# Shaping a minibinder against the toxin ParE1/3/4

The target, toxin ParE1/3/4 from Methylobacteriaceae: MTIRTTRRANLDLIEIYMSGAVKFGNAHAEHYYAGLKTLLALLEERPQMARLRDEFVRPVRLYPYRAHVVAYIEQADGILIVRVLHGRQNWARHLT

The starting binder, 94 residues long: DFILDFGVDRDEVYALFKRFIKEVFRRRARALRHIPDAPRIFRRFVRFFRRFFRRNAGRTISLDDVIRFLEKYIQRANRFFRRLIRRERARRRQ

Folding the sequences together gives this model.
Amino acid sequence: MTIRTTRRANLDLIEIYMSGAVKFGNAHAEHYYAGLKTLLALLEERPQMARLRDEFVRPVRLYPYRAHVVAYIEQADGILIVRVLHGRQNWARHLT
Amino acid sequence: DFILDFGVDRDEVYALFKRFIKEVFRRRARALRHIPDAPRIFRRFVRFFRRFFRRNAGRTISLDDVIRFLEKYIQRANRFFRRLIRRERARRRQ
């Protein structure tokens, strides 16, 4: 039913949009963000597409999207997007 | 560590935006060695951003609202820098 985002995930998404727009232009940023929203909708429909990772402080699922990785958890009525991090970042540091 | 949030923290978005605008200026400064007053121009863009949040004071601002504002803001900034480049080139020819 719903896709929720943490406060930190909202900042991640804003930064992704802004960075993409500056580096590659508005059309790129709009396309990238639209595709990301489509993926989030798919993850809400099929939350177990990514395996549950329990090597972090809290178990999370990690699903790749182009240059980024979506970290999310399953909820009773949808999913919660915890972070959206660049693929080169140290995820353990950002998920603790 | 995980927080359920239906909106955005205005101070955090403001801080992120300030860092981002500095990056926009940094990337364009190499192409525009003659930008005459970068701090004044930076403050002008910060004022436009602050106006958005002032106009929406007391209202919940969604992530999509922020993204739509950024779309228009970035387009405005790009048009401004293009005009600035043309004006500086014309001045140097004289």

The site is a helical surface of the target. It offers hydrophobic and aromatic side chains, including L11, L13, I14, Y17, M18, V22 and Y33, bordered by polar ones such as R7, N10, E15, N26, E30 and K37. The binder meets it with its opening loop and helices 1 and 3.

Every structure and binding outcome here is computed, and none is measured. Each variant makes substitutions in the template, meaning the best binder so far, and is compared with it.

## 1. Binder positions 16, 20 and 71

Do L to M at position 16, F to L at 20 and E to I at 71 help or hurt? They hurt predicted binding. In the template, L16 lies against target L11, I14 and E15, F20 covers target M18, S19 and V22, and E71 meets target Y17 and E30. The variant has no reliable pose, so the cause is unclear.

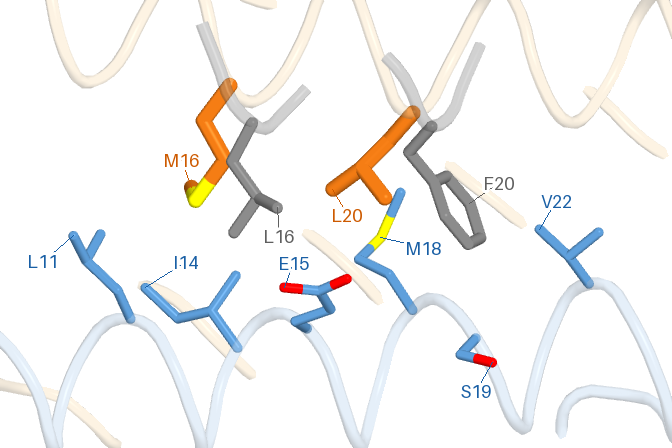
L to M at 16 and F to L at 20 near target I14, M18 and V22, with old side chains gray, new ones orange and target residues blue. Throughout, dashed lines are the polar contacts of just the one model drawn; some don't hold up in repeat predictions, and the text doesn't count them.

## 2. Binder positions 5, 70 and 71

What is the verdict on D to N at position 5, L to I at 70 and E to D at 71? Neutral in the prediction, so the template stays. The shorter D71 hydrogen-bonds to target Y17 and N26, though it remains near the like-charged target E30, and N5 gains a backbone hydrogen bond with target N10. However, I70 loses target Y17, and binder D9 loses its salt bridge to target R7. Gains and losses may cancel.

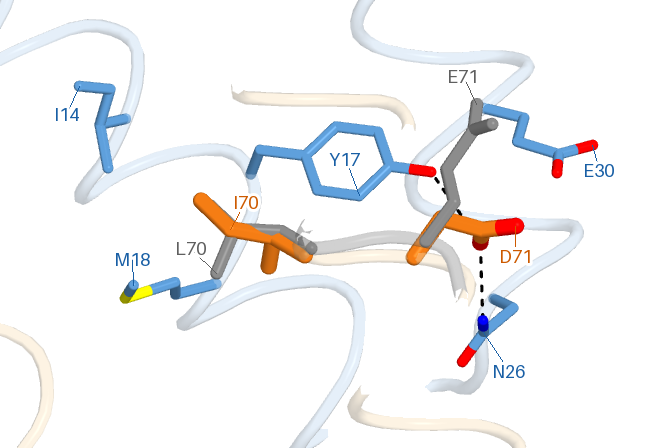
E to D at 71 and L to I at 70, beside target Y17, M18, N26 and E30.

## 3. Binder positions 5, 16 and 67

Can D to H at position 5, L to W at 16 and I to Q at 67 be regarded as beneficial? No, they are predicted to be strongly detrimental, and the binder cannot be placed with confidence. Glutamine may suit the hydrophobic seat of I67, among target I14, Y17 and Y33, poorly. Tryptophan may also crowd target L11 and I14.

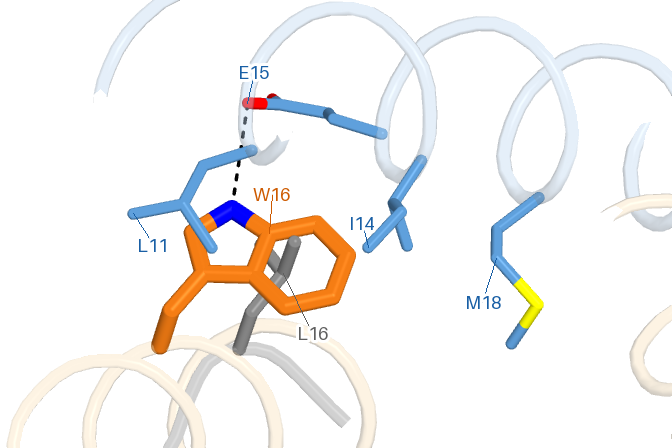
L to W at 16, beside target L11, I14, E15 and M18.

## 4. Binder positions 13, 20 and 71

Do V to I at position 13, F to A at 20 and E to D at 71 help or hurt? They help predicted binding, and this variant becomes the template. D71 again hydrogen-bonds to target Y17 and N26, now clear of target E30. A20 keeps only target M18, while binder E23 reaches target V22 and binder I74 gains target M18 and V22. I13 only grazes target I14. Removing the bulky ring may let the helices settle differently, but no single substitution can take the credit.

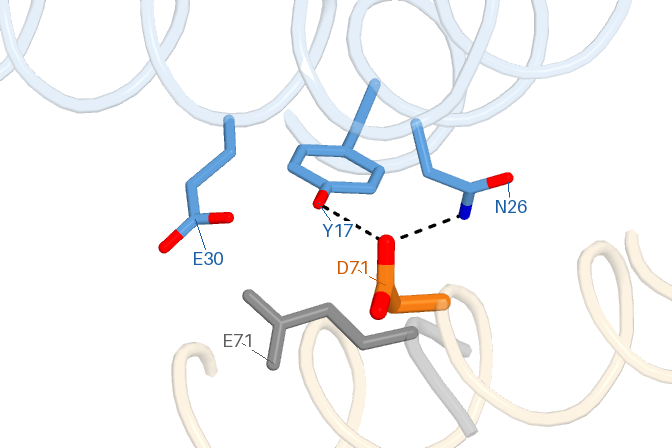
E to D at 71, with target Y17, N26 and E30.

## 5. Binder positions 4, 64 and 75

What is the verdict on L to H at position 4, D to S at 64 and Q to N at 75? Strongly detrimental in the model, with no dependable pose. L4 touches target T5 in the template, and Q75 touches target N26. D64 hydrogen-bonds to target Y33 and forms a salt bridge with target K37. Uncharged serine cannot make that bridge, a plausible cause.

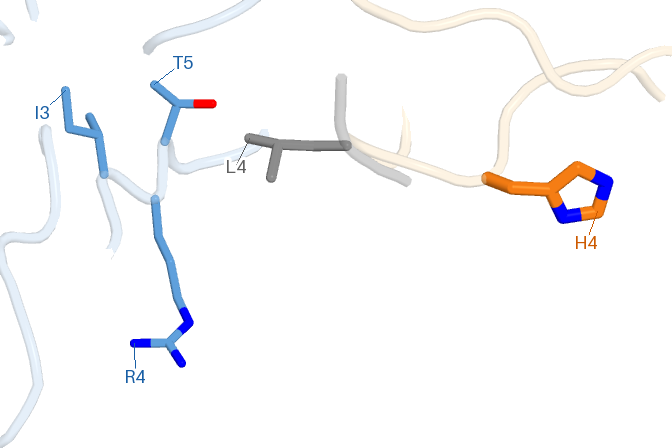
L to H at 4 near target I3, R4 and T5, with the variant laid onto the template's pose.

## 6. Binder positions 4, 12 and 63

Can L to F at position 4, E to D at 12 and L to M at 63 be counted as beneficial? No, predicted binding worsens. D12 preserves the salt bridge to target R7, but F4 loses target T5, and M63 trades target L13 for N10. Binder D71 also loses its backbone hydrogen bond with target N26. Even conservative substitutions can come with shifts across the interface.

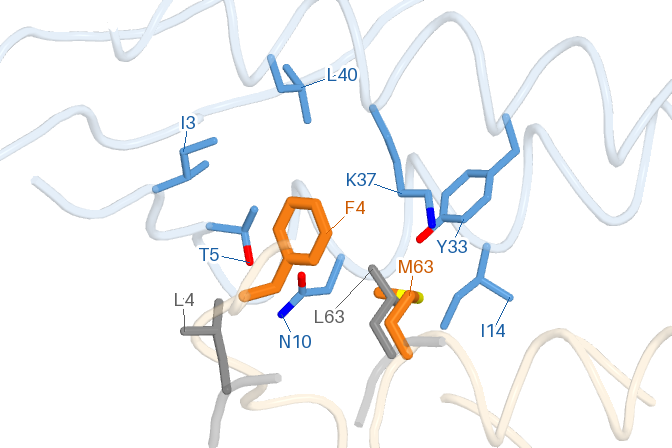
L to M at 63 and L to F at 4, with target residues including T5, N10 and I14.

## 7. Binder positions 1, 2 and 75

Do D to Y at position 1, F to Y at 2 and Q to I at 75 help or hurt? They are predicted to hurt. The template's F2 rests against target T5, K37 and L40, whereas neither new tyrosine holds a steady contact. I75 still touches target N26, though it offers that amide no polar partner. Either difference could matter.

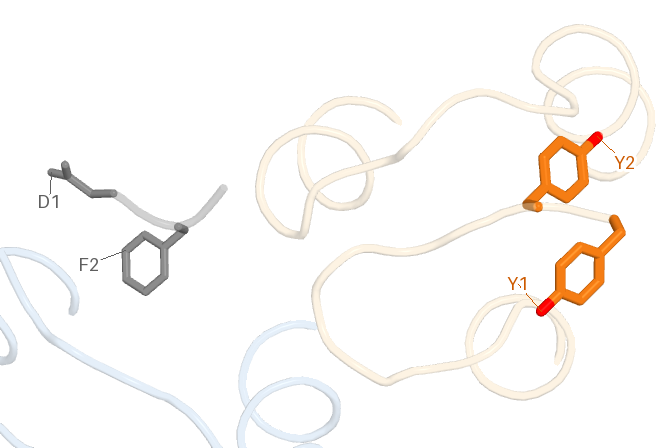
F to Y at 2 and D to Y at 1, with the old binder laid onto the new pose and no target residue near enough to draw.

## 8. Binder positions 19, 64 and 78

What is the verdict on R to Q at position 19, D to S at 64 and N to D at 78? Strongly detrimental to predicted binding, and the pose becomes uncertain. N78 only brushes target N26 in the template, but R19 pairs with target E15 and D64 with target K37. Removing both charges probably costs the binder its polar anchors.

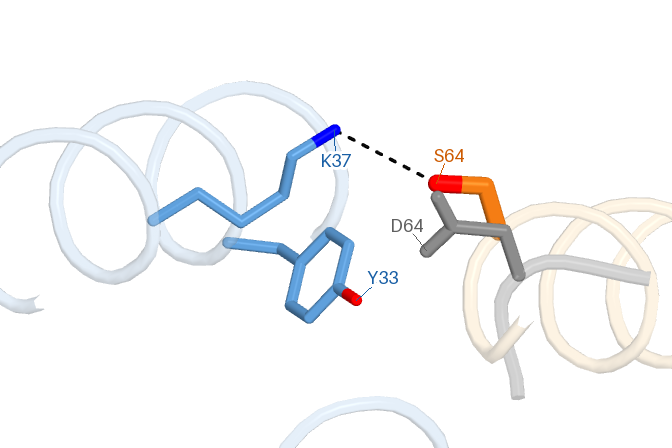
D to S at 64, beside target Y33 and K37.

## 9. Binder positions 6, 20 and 63

Can F to Y at position 6, A to D at 20 and L to I at 63 be regarded as beneficial? No, the prediction is much worse. Y6 loses a faint contact with target N10 and I14, while I63 keeps target L13 and I14 and adds N10. D20 sets a charge against the hydrophobic target M18, a likely mismatch, and binder E23 leaves target V22.

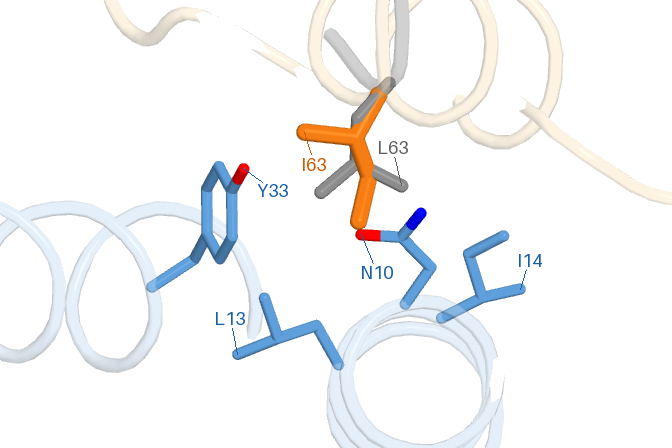
L to I at 63, among target N10, L13, I14 and Y33.

## 10. Binder positions 58, 75 and 78

Do G to R at position 58, Q to R at 75 and N to F at 78 help or hurt? They help in the prediction, giving a new template. Where N78 only brushed target N26, F78 lays its ring against target V22, plausibly extending the hydrophobic interface. R75 keeps target N26, and binder L63 gains target N10. R58, in a loop, makes no lasting target contact. The individual contributions remain unseparated.

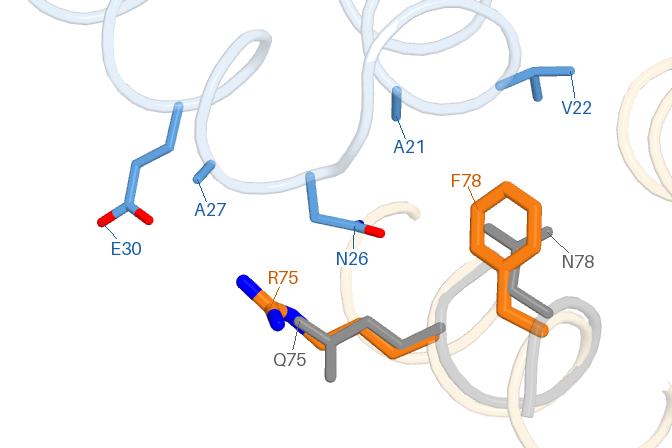
Q to R at 75 and N to F at 78, near target A21, V22, N26 and E30.

## 11. Binder positions 1, 2 and 23

What is the verdict on D to S at position 1, F to M at 2 and E to V at 23? Detrimental, as modelled. In this template positions 1 and 2 have no steady target contact, nor do they gain one, and V23 touches target V22 as E23 does. Binder L16 gains target M18, but binder I67 loses target I14 and binder L70 loses target Y17. Looser packing along helix 3 may be the cost.

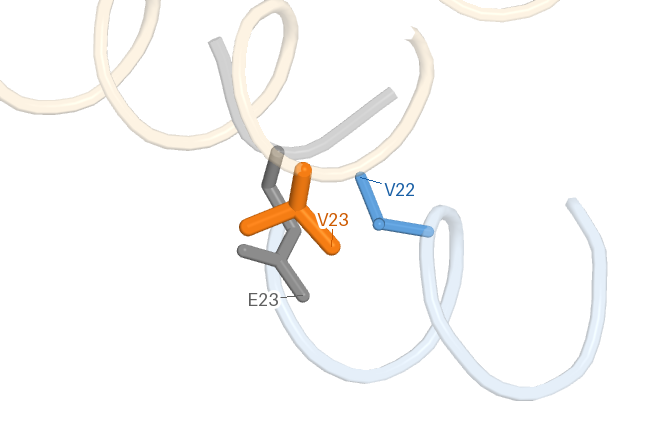
E to V at 23, beside target V22.

## 12. Binder positions 4, 70 and 90

Can L to V at position 4, L to I at 70 and A to L at 90 be called beneficial? No, weaker binding is predicted. Positions 4 and 90 hold no steady target contact before or after. As in variant 2, I70 keeps target M18 but loses Y17, suggesting that leucine's shape spans the pair better. That loss need not be decisive, since variant 2 comes out level. Here binder I74 also loses target V22.

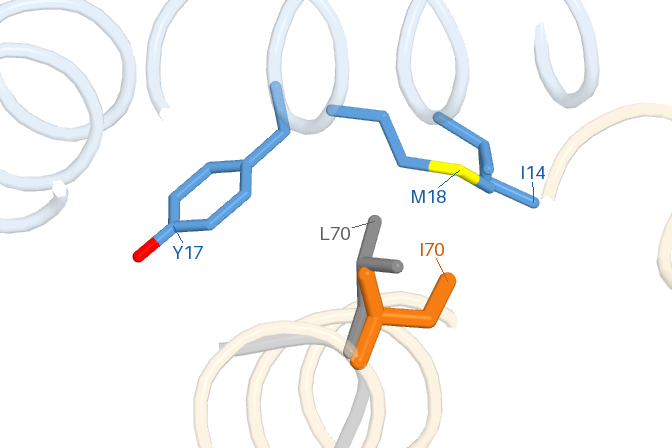
L to I at 70, with target I14, Y17 and M18.

## 13. Binder positions 1, 23 and 24

Do D to S at position 1, E to V at 23 and V to A at 24 help or hurt? They hurt predicted binding. S1 remains unengaged and V23 keeps target V22, but the smaller A24 hardly reaches it. Binder I74 loses target V22 too, and binder L70 loses target Y17. Thinner cover over these side chains may outweigh new helix 1 contacts with target I14 and M18.

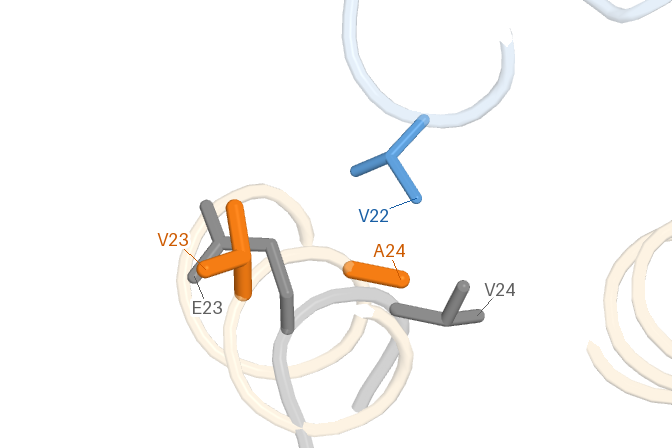
E to V at 23 and V to A at 24, around target V22.

## 14. Binder positions 19, 27 and 63

What is the verdict on R to K at position 19, R to E at 27 and L to F at 63? Strongly detrimental in the prediction, with no trustworthy pose. Lysine keeps the charge facing target E15 but has less reach. E27 reverses the charge beside target K23, which might seem attractive, while F63 may be too bulky for target N10, L13 and I14. The cause stays unresolved.

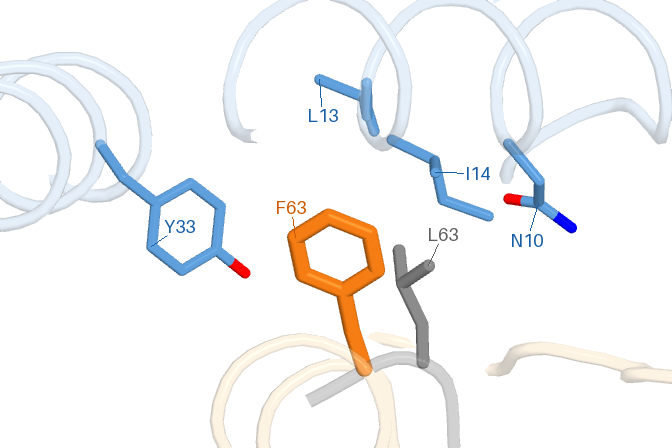
L to F at 63, among target N10, L13, I14 and Y33.

## 15. Binder positions 19, 27 and 67

Can R to H at position 19, R to E at 27 and I to L at 67 be regarded as beneficial? No, predicted binding falls sharply and no clear pose emerges. Histidine, short and mostly neutral, is a poor stand-in for arginine opposite target E15. E27 again replaces the arginine touching target K23, and L67 changes the shape presented to target I14, Y17 and Y33. Any of these could contribute.

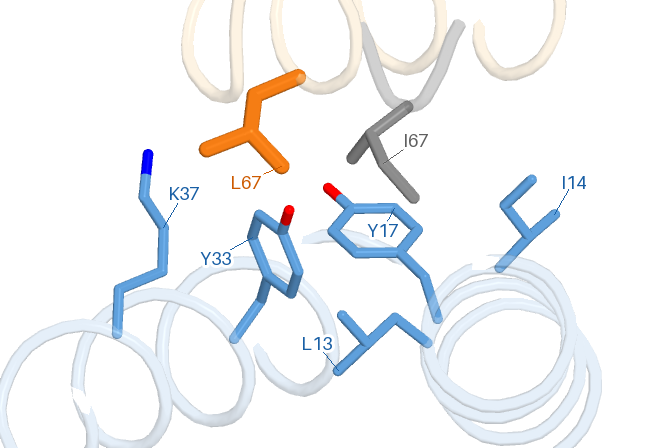
I to L at 67 near target I14, Y17 and Y33, with the variant laid onto the template's pose.

## 16. Binder positions 19, 20 and 27

Do R to F at position 19, A to L at 20 and R to L at 27 help or hurt? They hurt badly in the model, leaving the placement uncertain. F19 cannot form a salt bridge with target E15, L20 adds bulk at target M18, and L27 puts a nonpolar group by target K23. More hydrophobic surface seems no substitute for matching the local chemistry.

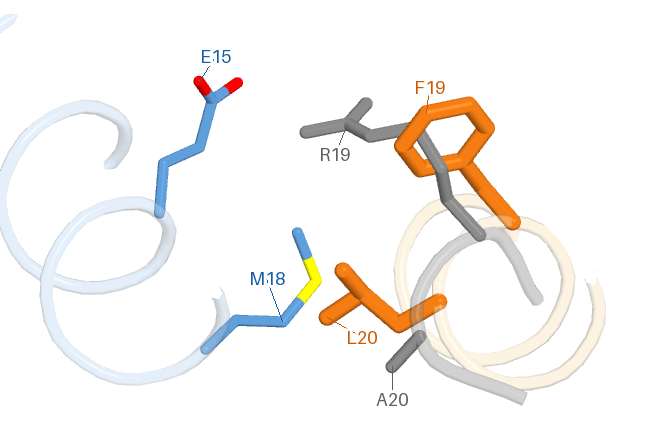
A to L at 20 and R to F at 19 near target E15 and M18, with the variant laid onto the template's pose.

## 17. Binder positions 63, 64 and 74

What is the verdict on L to M at position 63, D to S at 64 and I to A at 74? Strongly detrimental to predicted binding, without a convincing pose. M63 alters the side chain facing target L13 and I14, and alanine is probably too small to span target M18, A21 and V22 as I74 does. Every variant with S64 fares far worse, which implicates the lost bridge to target K37 without isolating it.

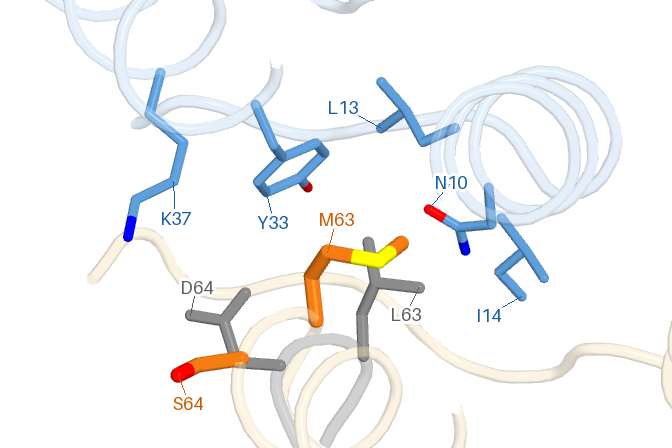
L to M at 63 and D to S at 64, near target L13, I14, Y33 and K37.

## 18. Binder positions 16, 71 and 78

Can L to M at position 16, D to F at 71 and F to Y at 78 be considered beneficial? No, they are predicted to be highly detrimental. M16 extends beyond target I14 to L11, E15 and M18, and Y78 hydrogen-bonds to the backbone of target V22. But F71, though touching target Y17, N26 and E30, makes none of aspartate's hydrogen bonds, and binder F6 loses target N10. Broader contact apparently fails to repay those losses.

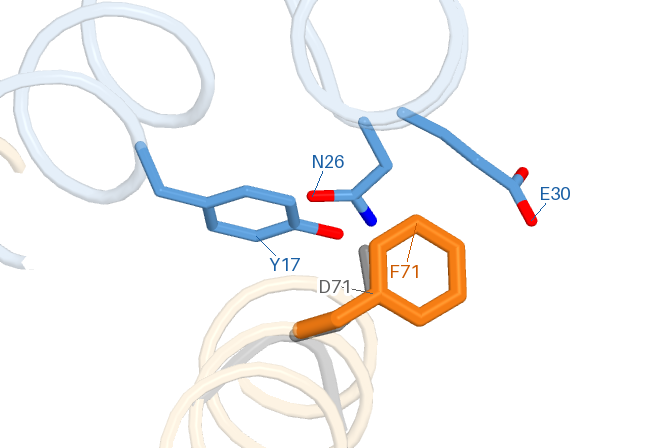
D to F at 71, against target Y17, N26 and E30.

## 19. Binder positions 23, 27 and 75

Do E to M at position 23, R to P at 27 and R to F at 75 help or hurt? They greatly hurt predicted binding, and the pose is unreliable. M23 removes a charge beside target V22, and F75 sets a nonpolar ring where arginine meets target N26. Proline may disrupt helix 1 where R27 touches target K23.

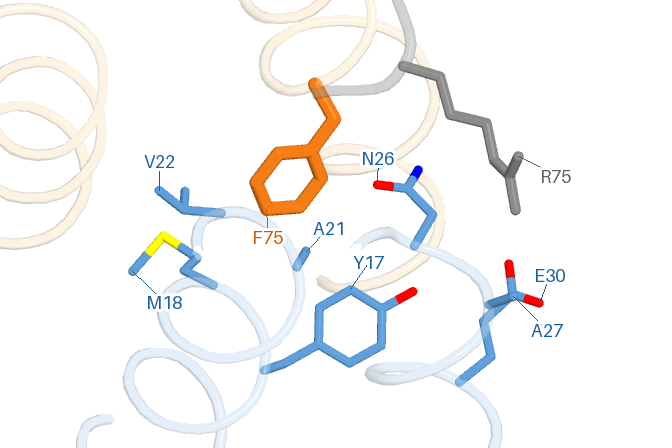
R to F at 75, with target residues including V22, N26 and E30.

## What this target wants from a binder

The best design is variant 10: DFILDFGVDRDEIYALFKRAIKEVFRRRARALRHIPDAPRIFRRFVRFFRRFFRRNARRTISLDDVIRFLDKYIRRAFRFFRRLIRRERARRRQ

It carries I13, A20 and D71 from variant 4, together with R58, R75 and F78. Its modelled interface is confident, and its predicted binding is far better than the starting binder's.

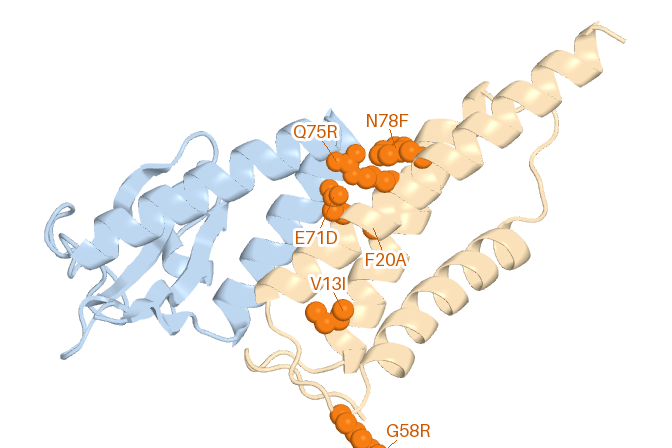
The final complex, with the target pale blue, the binder pale orange and side chains that differ from the start as orange spheres.

The predictions favor a hydrophobic face on binder helix 3: L63 at target L13 and I14, I67 at target I14, Y17 and Y33, L70 across target Y17 and M18, and I74 and F78 over target V22. Helix 1 completes the cover with L16 at target I14, a small A20 at target M18, and V24 at target V22.

Around that face, they favor matched polar side chains. Binder D64 pairs with target Y33 and K37, the short D71 with target Y17 and N26, E12 with target R7, and R19 with target E15. Long polar side chains at binder positions 23, 27 and 75 lie against target V22, K23 and N26 respectively, while the backbone of binder F6 hydrogen-bonds to target N10.

The predictions disfavor variants that remove the charge at binder position 64, replace arginine at 19 or 27, put a hydrophobic residue at 71, put leucine or aspartate at 20, or reshape 63, 67 or 74. Because substitutions always come in groups, each of these preferences is an inference.